Q: The target is a bacterial macrophage migration inhibitory factor (MIF): MPIANCFIKDKHVSQQELQELTERWAEQVNVDIKDICLTFIPNCMQGGQQYDVLVNLYLPSLWDQDNIKQIQKSLLNILKGFFGTEASEIFIMTSIIRSGHVVEDGEIVEW

The starting nanobody, numbered sequentially along its chain, is: EVQLVESGGGVVQPGGSLRLSCVASRILVSEHVMAWYRQTPGNQRDWLATIFPEDFTNYADSVKGRFTVSRDNAKNTVYLQMNSLRPEDTALYYCRDLYDDYWGQGTLVTVSS

Backbone model:
């Protein structure tokens, strides 16, 4: 259940490219493609500090600290390579989601 | 430590083609995210193209349609095929391993009459 919402300042991305990129991330973090979601929200205006990509990453509380670090670094490298931008232009903020705080397929998901 | 060695640069006339090579050691190019960059004097290195494992690729708008990145896993080599070259393509071209963040030494391409 890694869910990443990526706010993209100024880049065009096709659905096919997004699907391919998500598959590369899923493989790197050893997650089934059906259990991962990468959303690109394009054409974002930013005030204050500027980022080419700003990310809200959501992970279930099942993941330990080392896995969280790996998932964050993997996402950083995938975005860096895809957009041709440097790590300093990418910001990733991770939120941990408690058991019972997800609804999927009409059901409250617990773990 | 990772070593990346670029080659294939040279002098070419406008409209010409070149193929650059990047031979890697101590990593498998098949398992890494590899990229090409170029740099003109006084400027930052500009990203050109990336090749992911499974041969997914992406390109900067300035070279899309003219440049193609590829790899040969048996030779542990990444290529940049450059077609329809223009004088503004004159630069030092670098290969980069994005996974470990290593750079090659660069190979010079000059597009001139």
């Amino acid at each position: 259940m890694p869910i990443a919402n990526c706010f993209i300042k100024d880049k065009h991305v096709s659905q096919q490219e997004l699907q391919e990129l998500t598959e590369r991330w899923a493989e790197q973090v050893n997650v089934d493609i059906k259990d991962i979601c990468l959303t690109f929200i394009p054409n974002c205006m930013q005030g204050g500090q500027q980022y080419d990509v700003l990310v809200n990453l959501y992970l279930p509380s099942l993941w330990d600290q080392d896995n969280i670090k790996q998932i964050q670094k993997s996402l950083l490298n995938i975005l860096k390579g895809f957009f041709g931008t440097e790590a300093s232009e990418i910001f990733i903020m991770t939120s941990i989601i408690r058991s019972g705080h997800v609804v999927e397929d009409g059901e409250i998901v617990e773990w | 430590e990772v070593q990346l060695v670029e080659s294939g640069g040279g002098v070419v006339q406008p409209g010409g083609s070149l193929r650059l090579s990047c031979v890697a050691s101590r990593i498998l190019v098949s398992e890494h995210v590899m990229a090409w960059y170029r740099q003109t004097p006084g400027n930052q290195r500009d990203w050109l193209a990336t090749i992911f494992p499974e041969d997914f690729t992406n390109y900067a708008d300035s070279v899309k349609g003219r440049f193609t990145v590829s790899r040969d896993n048996a030779k542990n080599t990444v290529y940049l095929q450059m077609n329809s070259l223009r004088p503004e393509d004159t630069a030092l071209y670098y290969c980069r391993d994005l996974y470990d963040d290593y750079w090659g030494q660069g190979t010079l391409v000059t597009v001139s009459s």

A: All structures and binding effects here are computed and judged by a model's score for the interface, not measured.

Q: What does Y99N do in the binder's CDR3?

A: The variant is superior by the score and becomes the best design so far. Tyr99 only grazes the target's Asn77, while Asn99 lightly touches both Asn77 and Gln28. A small amide may suit these polar neighbours, though such faint contacts explain little.

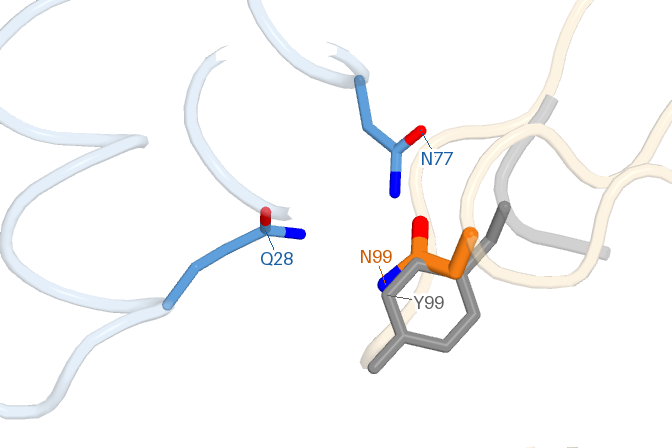
Y99N beside the target's Gln28 and Asn77, with the old side chain gray, the new one orange and target residues blue. In every panel, a dashed line is a polar contact in that particular model; the description keeps to bonds found in a majority of the models.

Q: With Asn99 in place, what about F52Y in CDR2?

A: The score is essentially unchanged, so Phe52 stays. Its ring rests against the target's Leu21, Arg24, Ile78, Gly81 and Phe82, a largely nonpolar helical patch. Tyrosine keeps most of that packing and hydrogen-bonds to the backbone of Ile78 and Phe82. The new bonds may only repay the cost of taking a hydroxyl out of water.

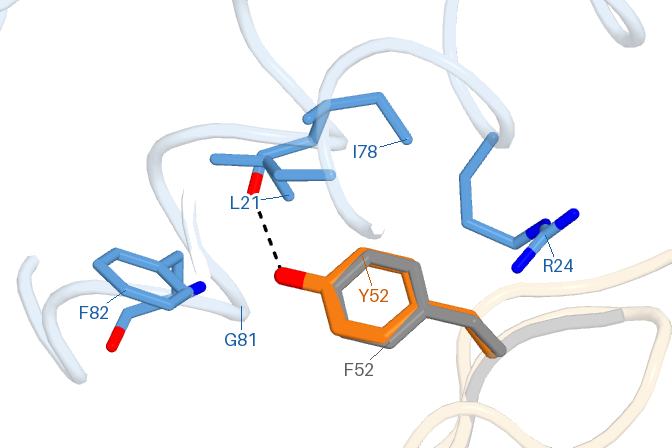
F52Y with the target's Leu21, Arg24, Ile78, Gly81 and Phe82.

Q: And F52K at the same position?

A: It is far inferior by the score, and the model cannot place the binder reliably. Lysine probably fails to replace the ring's broad packing surface, and it would bring a positive charge into a greasy patch beside the target's Arg24.

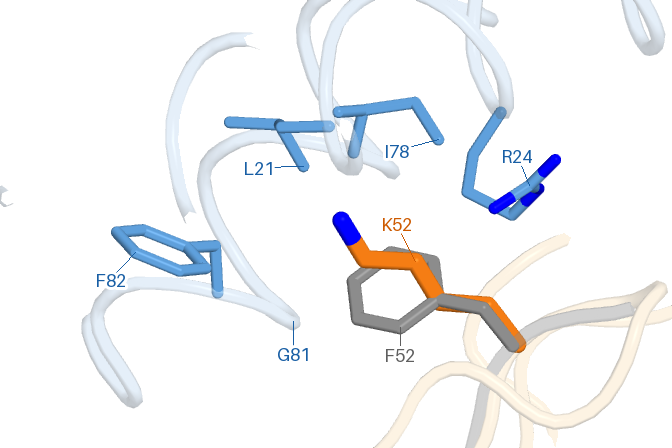
F52K laid onto the earlier design's pose, with the target's Leu21, Arg24, Ile78, Gly81 and Phe82.

Q: How does R96K fare in CDR3?

A: By the score, it is much inferior. Arg96 forms a salt bridge with Glu86 in a target loop, despite lying near the target's positive Lys80. Lys96 hardly reaches Glu86. The binder's Asp101 gains a salt bridge to Lys80, but its Phe56 loses contact with the target's Leu21. Charge alone seems insufficient here, and arginine's reach and forked tip probably matter.

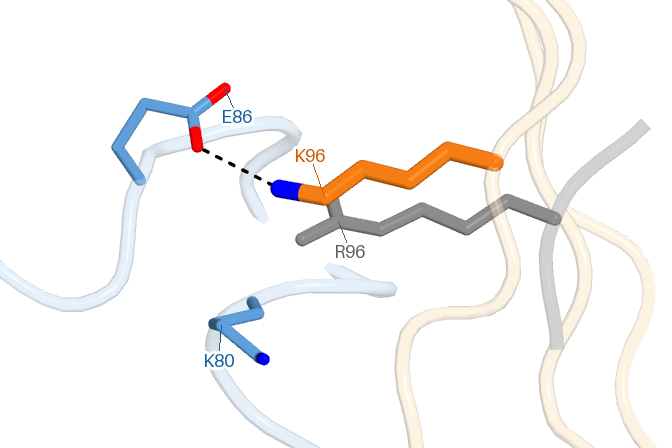
R96K with the target's Lys80 and Glu86.

Q: What happens with L98K, also in CDR3?

A: The variant is far inferior by the score, with no dependable pose. Leu98 lies against the target's Lys80, whose long carbon chain offers a nonpolar surface. A second lysine there would plausibly be repelled.

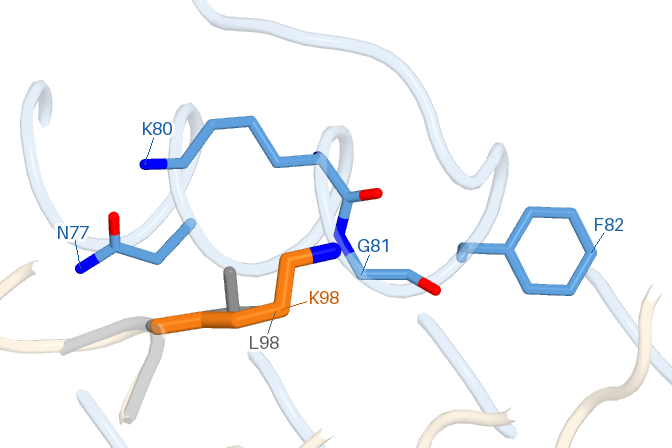
L98K laid onto the earlier design's pose, with the target's Asn77, Lys80, Gly81 and Phe82.

Q: And L98V?

A: It scores about level, and Leu98 is kept. Valine still leans on the target's Lys80 and adds a backbone hydrogen bond to it, while the binder's Asp101 ends up near the like-charged target Glu86. Either nonpolar side chain appears adequate.

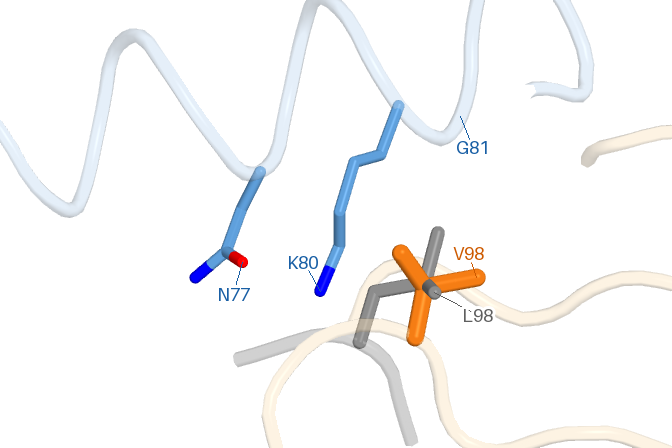
L98V with the target's Asn77, Lys80 and Gly81.

Q: What does E54T do in CDR2?

A: The result is greatly inferior by the score. Glu54 only brushes the target's Arg24 and Glu27, whereas Thr54 packs against Arg24 and hydrogen-bonds to it. However, the binder's Phe52 loses its contact with Arg24, and its Phe56 loses the target's Leu21. The local gain may come at the expense of how those two rings sit.

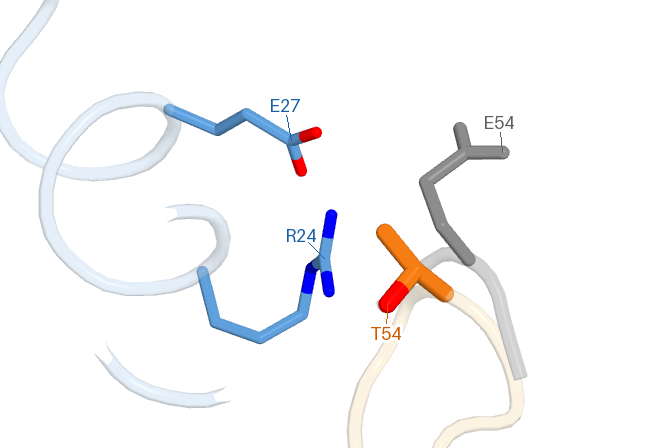
E54T with the target's Arg24 and Glu27.

Q: What about D101G in CDR3?

A: This variant is far inferior by the score and yields no trustworthy complex. Asp101 makes only glancing contact with the target's Lys80, so direct contacts do not explain the size of the drop. Its charge may help at a distance, or glycine may loosen the loop.

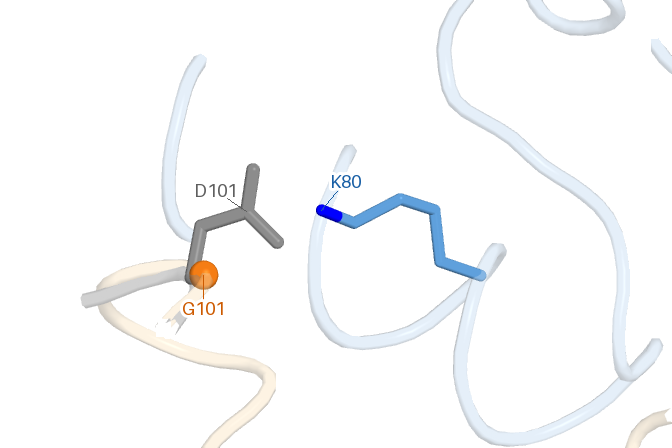
D101G laid onto the earlier design's pose, with the target's Lys80.

Q: How does N58R in CDR2 compare?

A: It is superior by the score and joins Asn99 in the best design so far. Asn58 packs against the target's Phe82 and hydrogen-bonds to its backbone. Arginine keeps both interactions and reaches the target's Glu17 for a salt bridge, the likely benefit. The binder's Glu31 and Asn99 also gain backbone hydrogen bonds to the target's Gln28 and Asn77, respectively, while its Leu98 slips off Lys80.

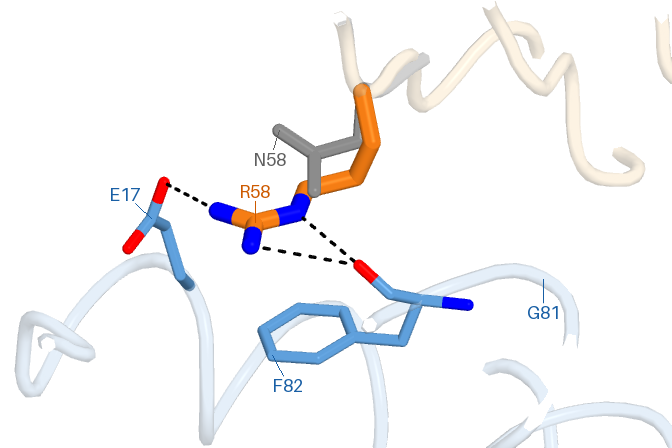
N58R with the target's Glu17, Gly81 and Phe82.

Q: On that design, what does N99D do?

A: The score marks it as far inferior. Asn99 has a backbone hydrogen bond to the target's Asn77, but Asp99 merely skims Asn77 and Gln28. The binder's Glu31 and Pro53 lose backbone bonds to the target's Gln28 and Arg24, though its Trp47 gains contact with the target's Phe83. Since the two side chains are similar in shape, the negative charge or the missing amide donor is probably responsible.

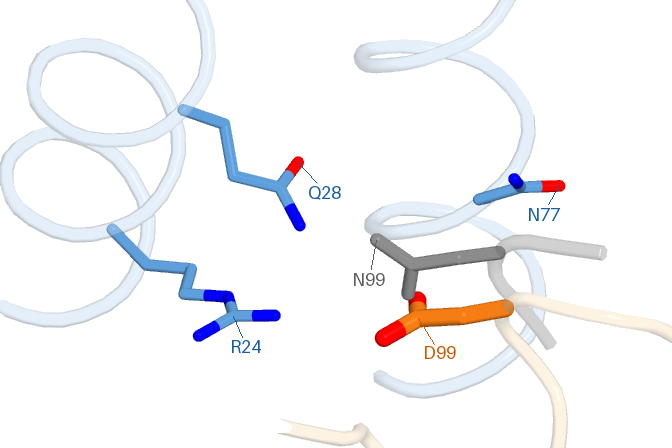
N99D with the target's Arg24, Gln28 and Asn77.

Q: What comes of F56W in CDR2?

A: It is inferior by the score. Phe56 covers the target's Glu17, Glu20, Leu21 and Phe82, and tryptophan trades Glu17 for Arg24. The neighbouring binder ring, Phe52, loses both Leu21 and Arg24, which suggests crowding. The binder's Glu31 also loses its bond to the target's Gln28, although its Leu98 returns to Lys80.

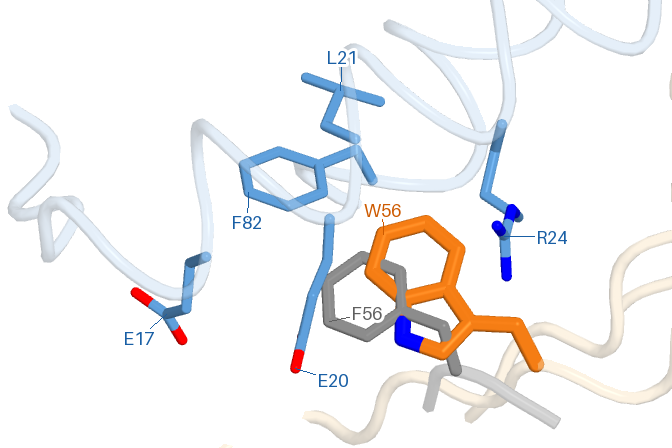
F56W with the target's Glu17, Glu20, Leu21, Arg24 and Phe82.

Q: What does F52Y do now that Arg58 is present?

A: Again the score barely moves, and Phe52 remains. Tyrosine keeps all of the ring's packing partners and hydrogen-bonds to the backbone of the target's Ile78 and Phe82. The binder's Leu98 regains the target's Lys80, while its Glu31 loses the bond to Gln28. The ring seems to matter more than the hydroxyl.

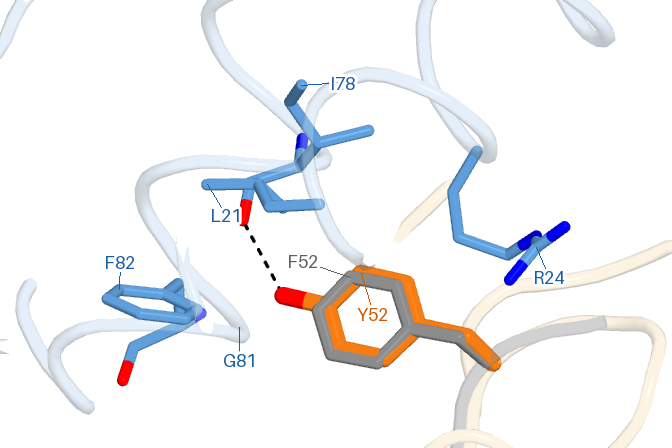
F52Y with the target's Leu21, Arg24, Ile78, Gly81 and Phe82.

Q: And T50L, nearby in CDR2?

A: The variant is much inferior by the score, and its placement is uncertain. Thr50 sits against the target's Gly81 and hydrogen-bonds to its backbone. Glycine has no side chain, which allows a close approach. Leucine cannot make that side-chain bond and is probably too bulky.

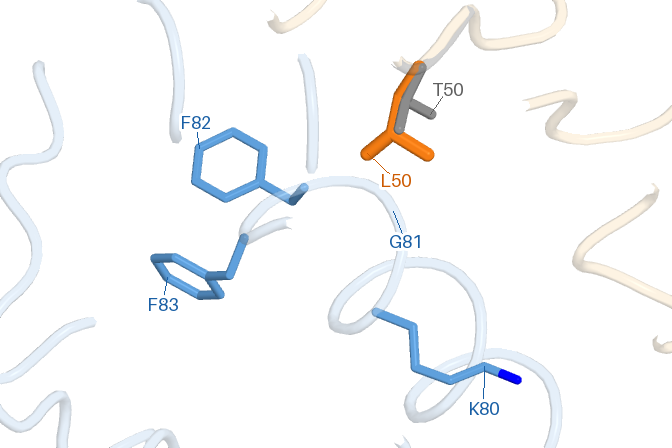
T50L laid onto the earlier design's pose, with the target's Lys80, Gly81, Phe82 and Phe83.

Q: What is the effect of V33I in CDR1?

A: By the score it is superior, so Ile33 is carried forward with Arg58 and Asn99. Val33 scarcely touches the target's Gln28, while isoleucine, one carbon larger, nestles against the target's Asn77 and Ile78, apparently filling a gap. The binder's Leu98 regains the target's Lys80, and its Asn99 gives up the backbone bond to Asn77.

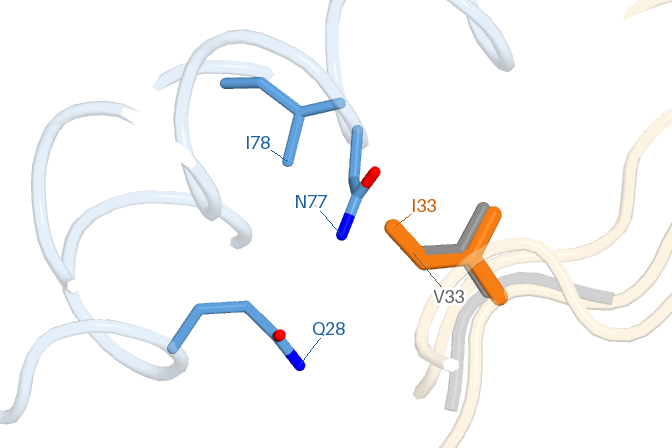
V33I with the target's Gln28, Asn77 and Ile78.

Q: From there, what does I33A do?

A: It is far inferior by the score. Alanine loses the packing against the target's Asn77 and Ile78 and makes no lasting contact. The binder's Phe52 also comes away from the target's Leu21 and Arg24, although its Leu98 gains a backbone bond to Lys80. Bulk at position 33 may both fill space and support the Phe52 ring.

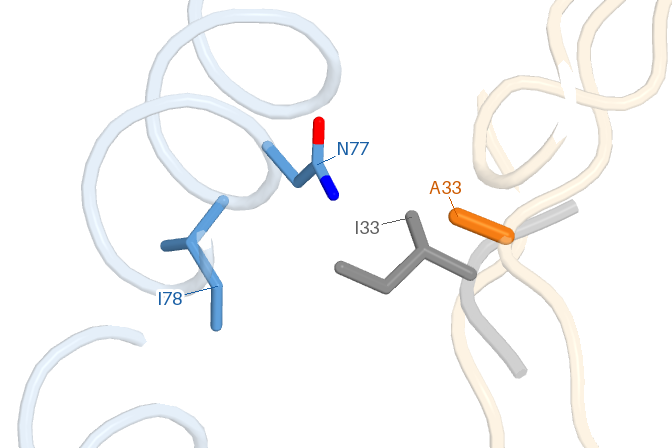
I33A with the target's Asn77 and Ile78.

Q: How does R58D turn out?

A: The score puts it far below the best design so far, and no reliable pose emerges. Arg58 pairs with the target's Glu17 and holds Phe82 through packing and a backbone bond. Aspartate would forfeit the salt bridge and face Glu17 with a like charge. Because similarly short but neutral asparagine is tolerated, charge is the likelier problem.

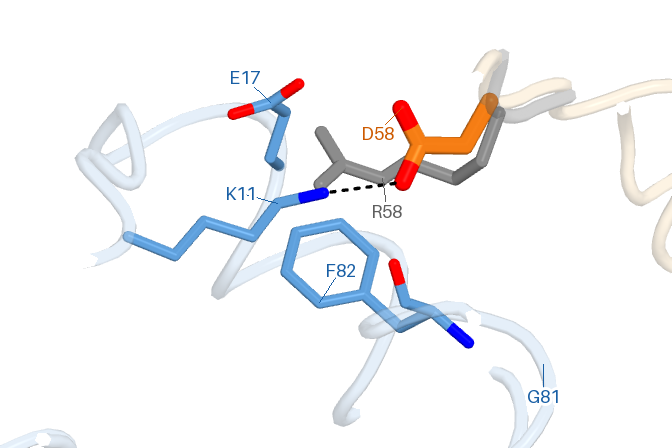
R58D laid onto the earlier design's pose, with the target's Lys11, Glu17, Gly81 and Phe82.

Q: What about F52V?

A: This variant is greatly inferior by the score, with no convincing placement on the target. Valine is nonpolar but probably too small to span the target's Leu21, Arg24, Ile78, Gly81 and Phe82 as phenylalanine does. Together with the lysine and tyrosine variants, this points to a need for an aromatic ring.

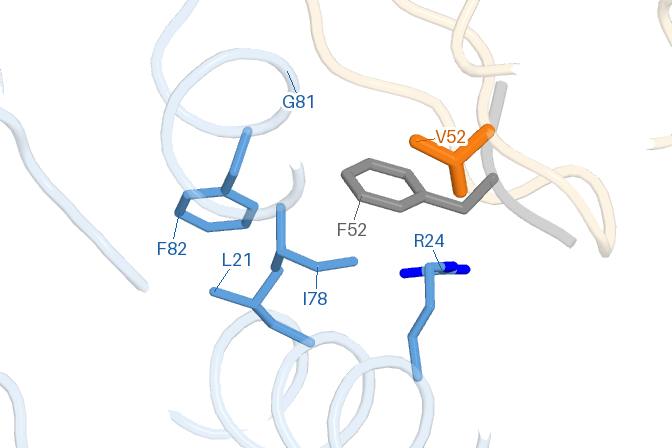
F52V laid onto the earlier design's pose, with the target's Leu21, Arg24, Ile78, Gly81 and Phe82.

Q: And F56N?

A: It comes out inferior by the score. In this design Phe56 packs against the target's Glu20, Leu21, Arg24 and Phe82, while asparagine only grazes Glu20 and Arg24. The binder's Phe52 also loses Leu21. New bonds, a salt bridge from the binder's Glu54 to Arg24 and a backbone bond from its Leu98 to Lys80, apparently cannot replace the nonpolar cover.

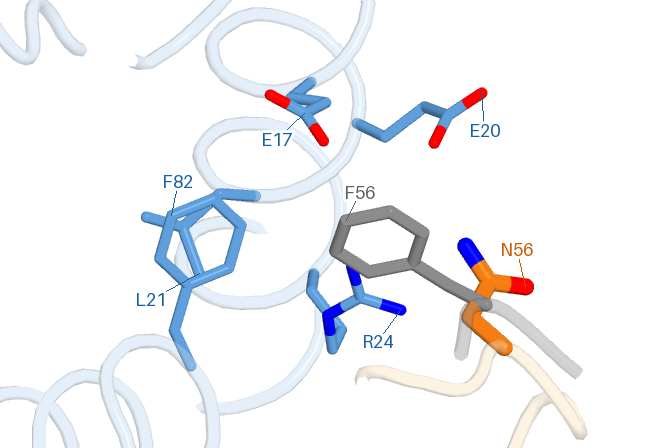
F56N with the target's Glu17, Glu20, Leu21, Arg24 and Phe82.

Q: Which design is best overall?

A: The one carrying V33I, N58R and Y99N. It is far superior to the start by the score, and its interface is predicted with confidence, with Asn99 now hydrogen-bonded to the target's Gln28. Its sequence is: EVQLVESGGGVVQPGGSLRLSCVASRILVSEHIMAWYRQTPGNQRDWLATIFPEDFTRYADSVKGRFTVSRDNAKNTVYLQMNSLRPEDTALYYCRDLNDDYWGQGTLVTVSS

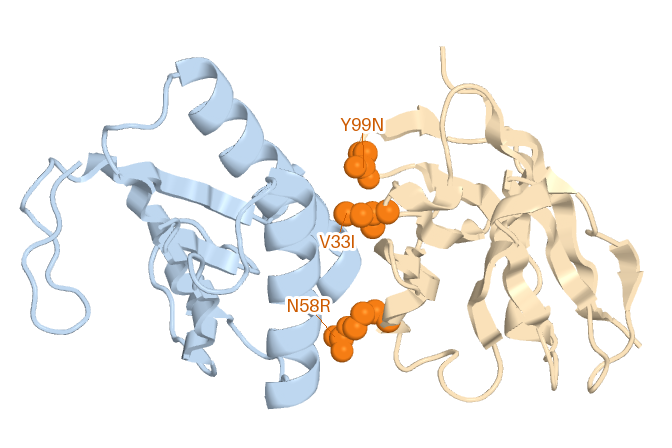
The whole final complex, with the target pale blue, the binder pale orange and the side chains that differ from the start as orange spheres.

Q: What does this target want from a binder?

A: The predictions favor an aromatic core in CDR2 covering the target's Leu21, Ile78 and Phe82. That means phenylalanine or tyrosine at binder position 52, and phenylalanine at 56, where both a larger ring and a small polar residue do worse. Beside this core, they favor small, hydrogen-bonding Thr50 against the target's Gly81, Ile33 against Asn77 and Ile78, and leucine or valine at 98 against Lys80.

Around the edge, they favor the binder's Arg58 and Arg96 reaching the target's Glu17 and Glu86, and a neutral amide at 99. The binder's Glu54 and Asp101 are worth keeping despite their modest contacts.

They disfavor lysine at 52, 96 or 98, aspartate at 58 or 99, leucine at 50, and small side chains at 33 or 52. An extra hydrogen bond or salt bridge does not raise predicted binding in the variants where the aromatic core loses its packing.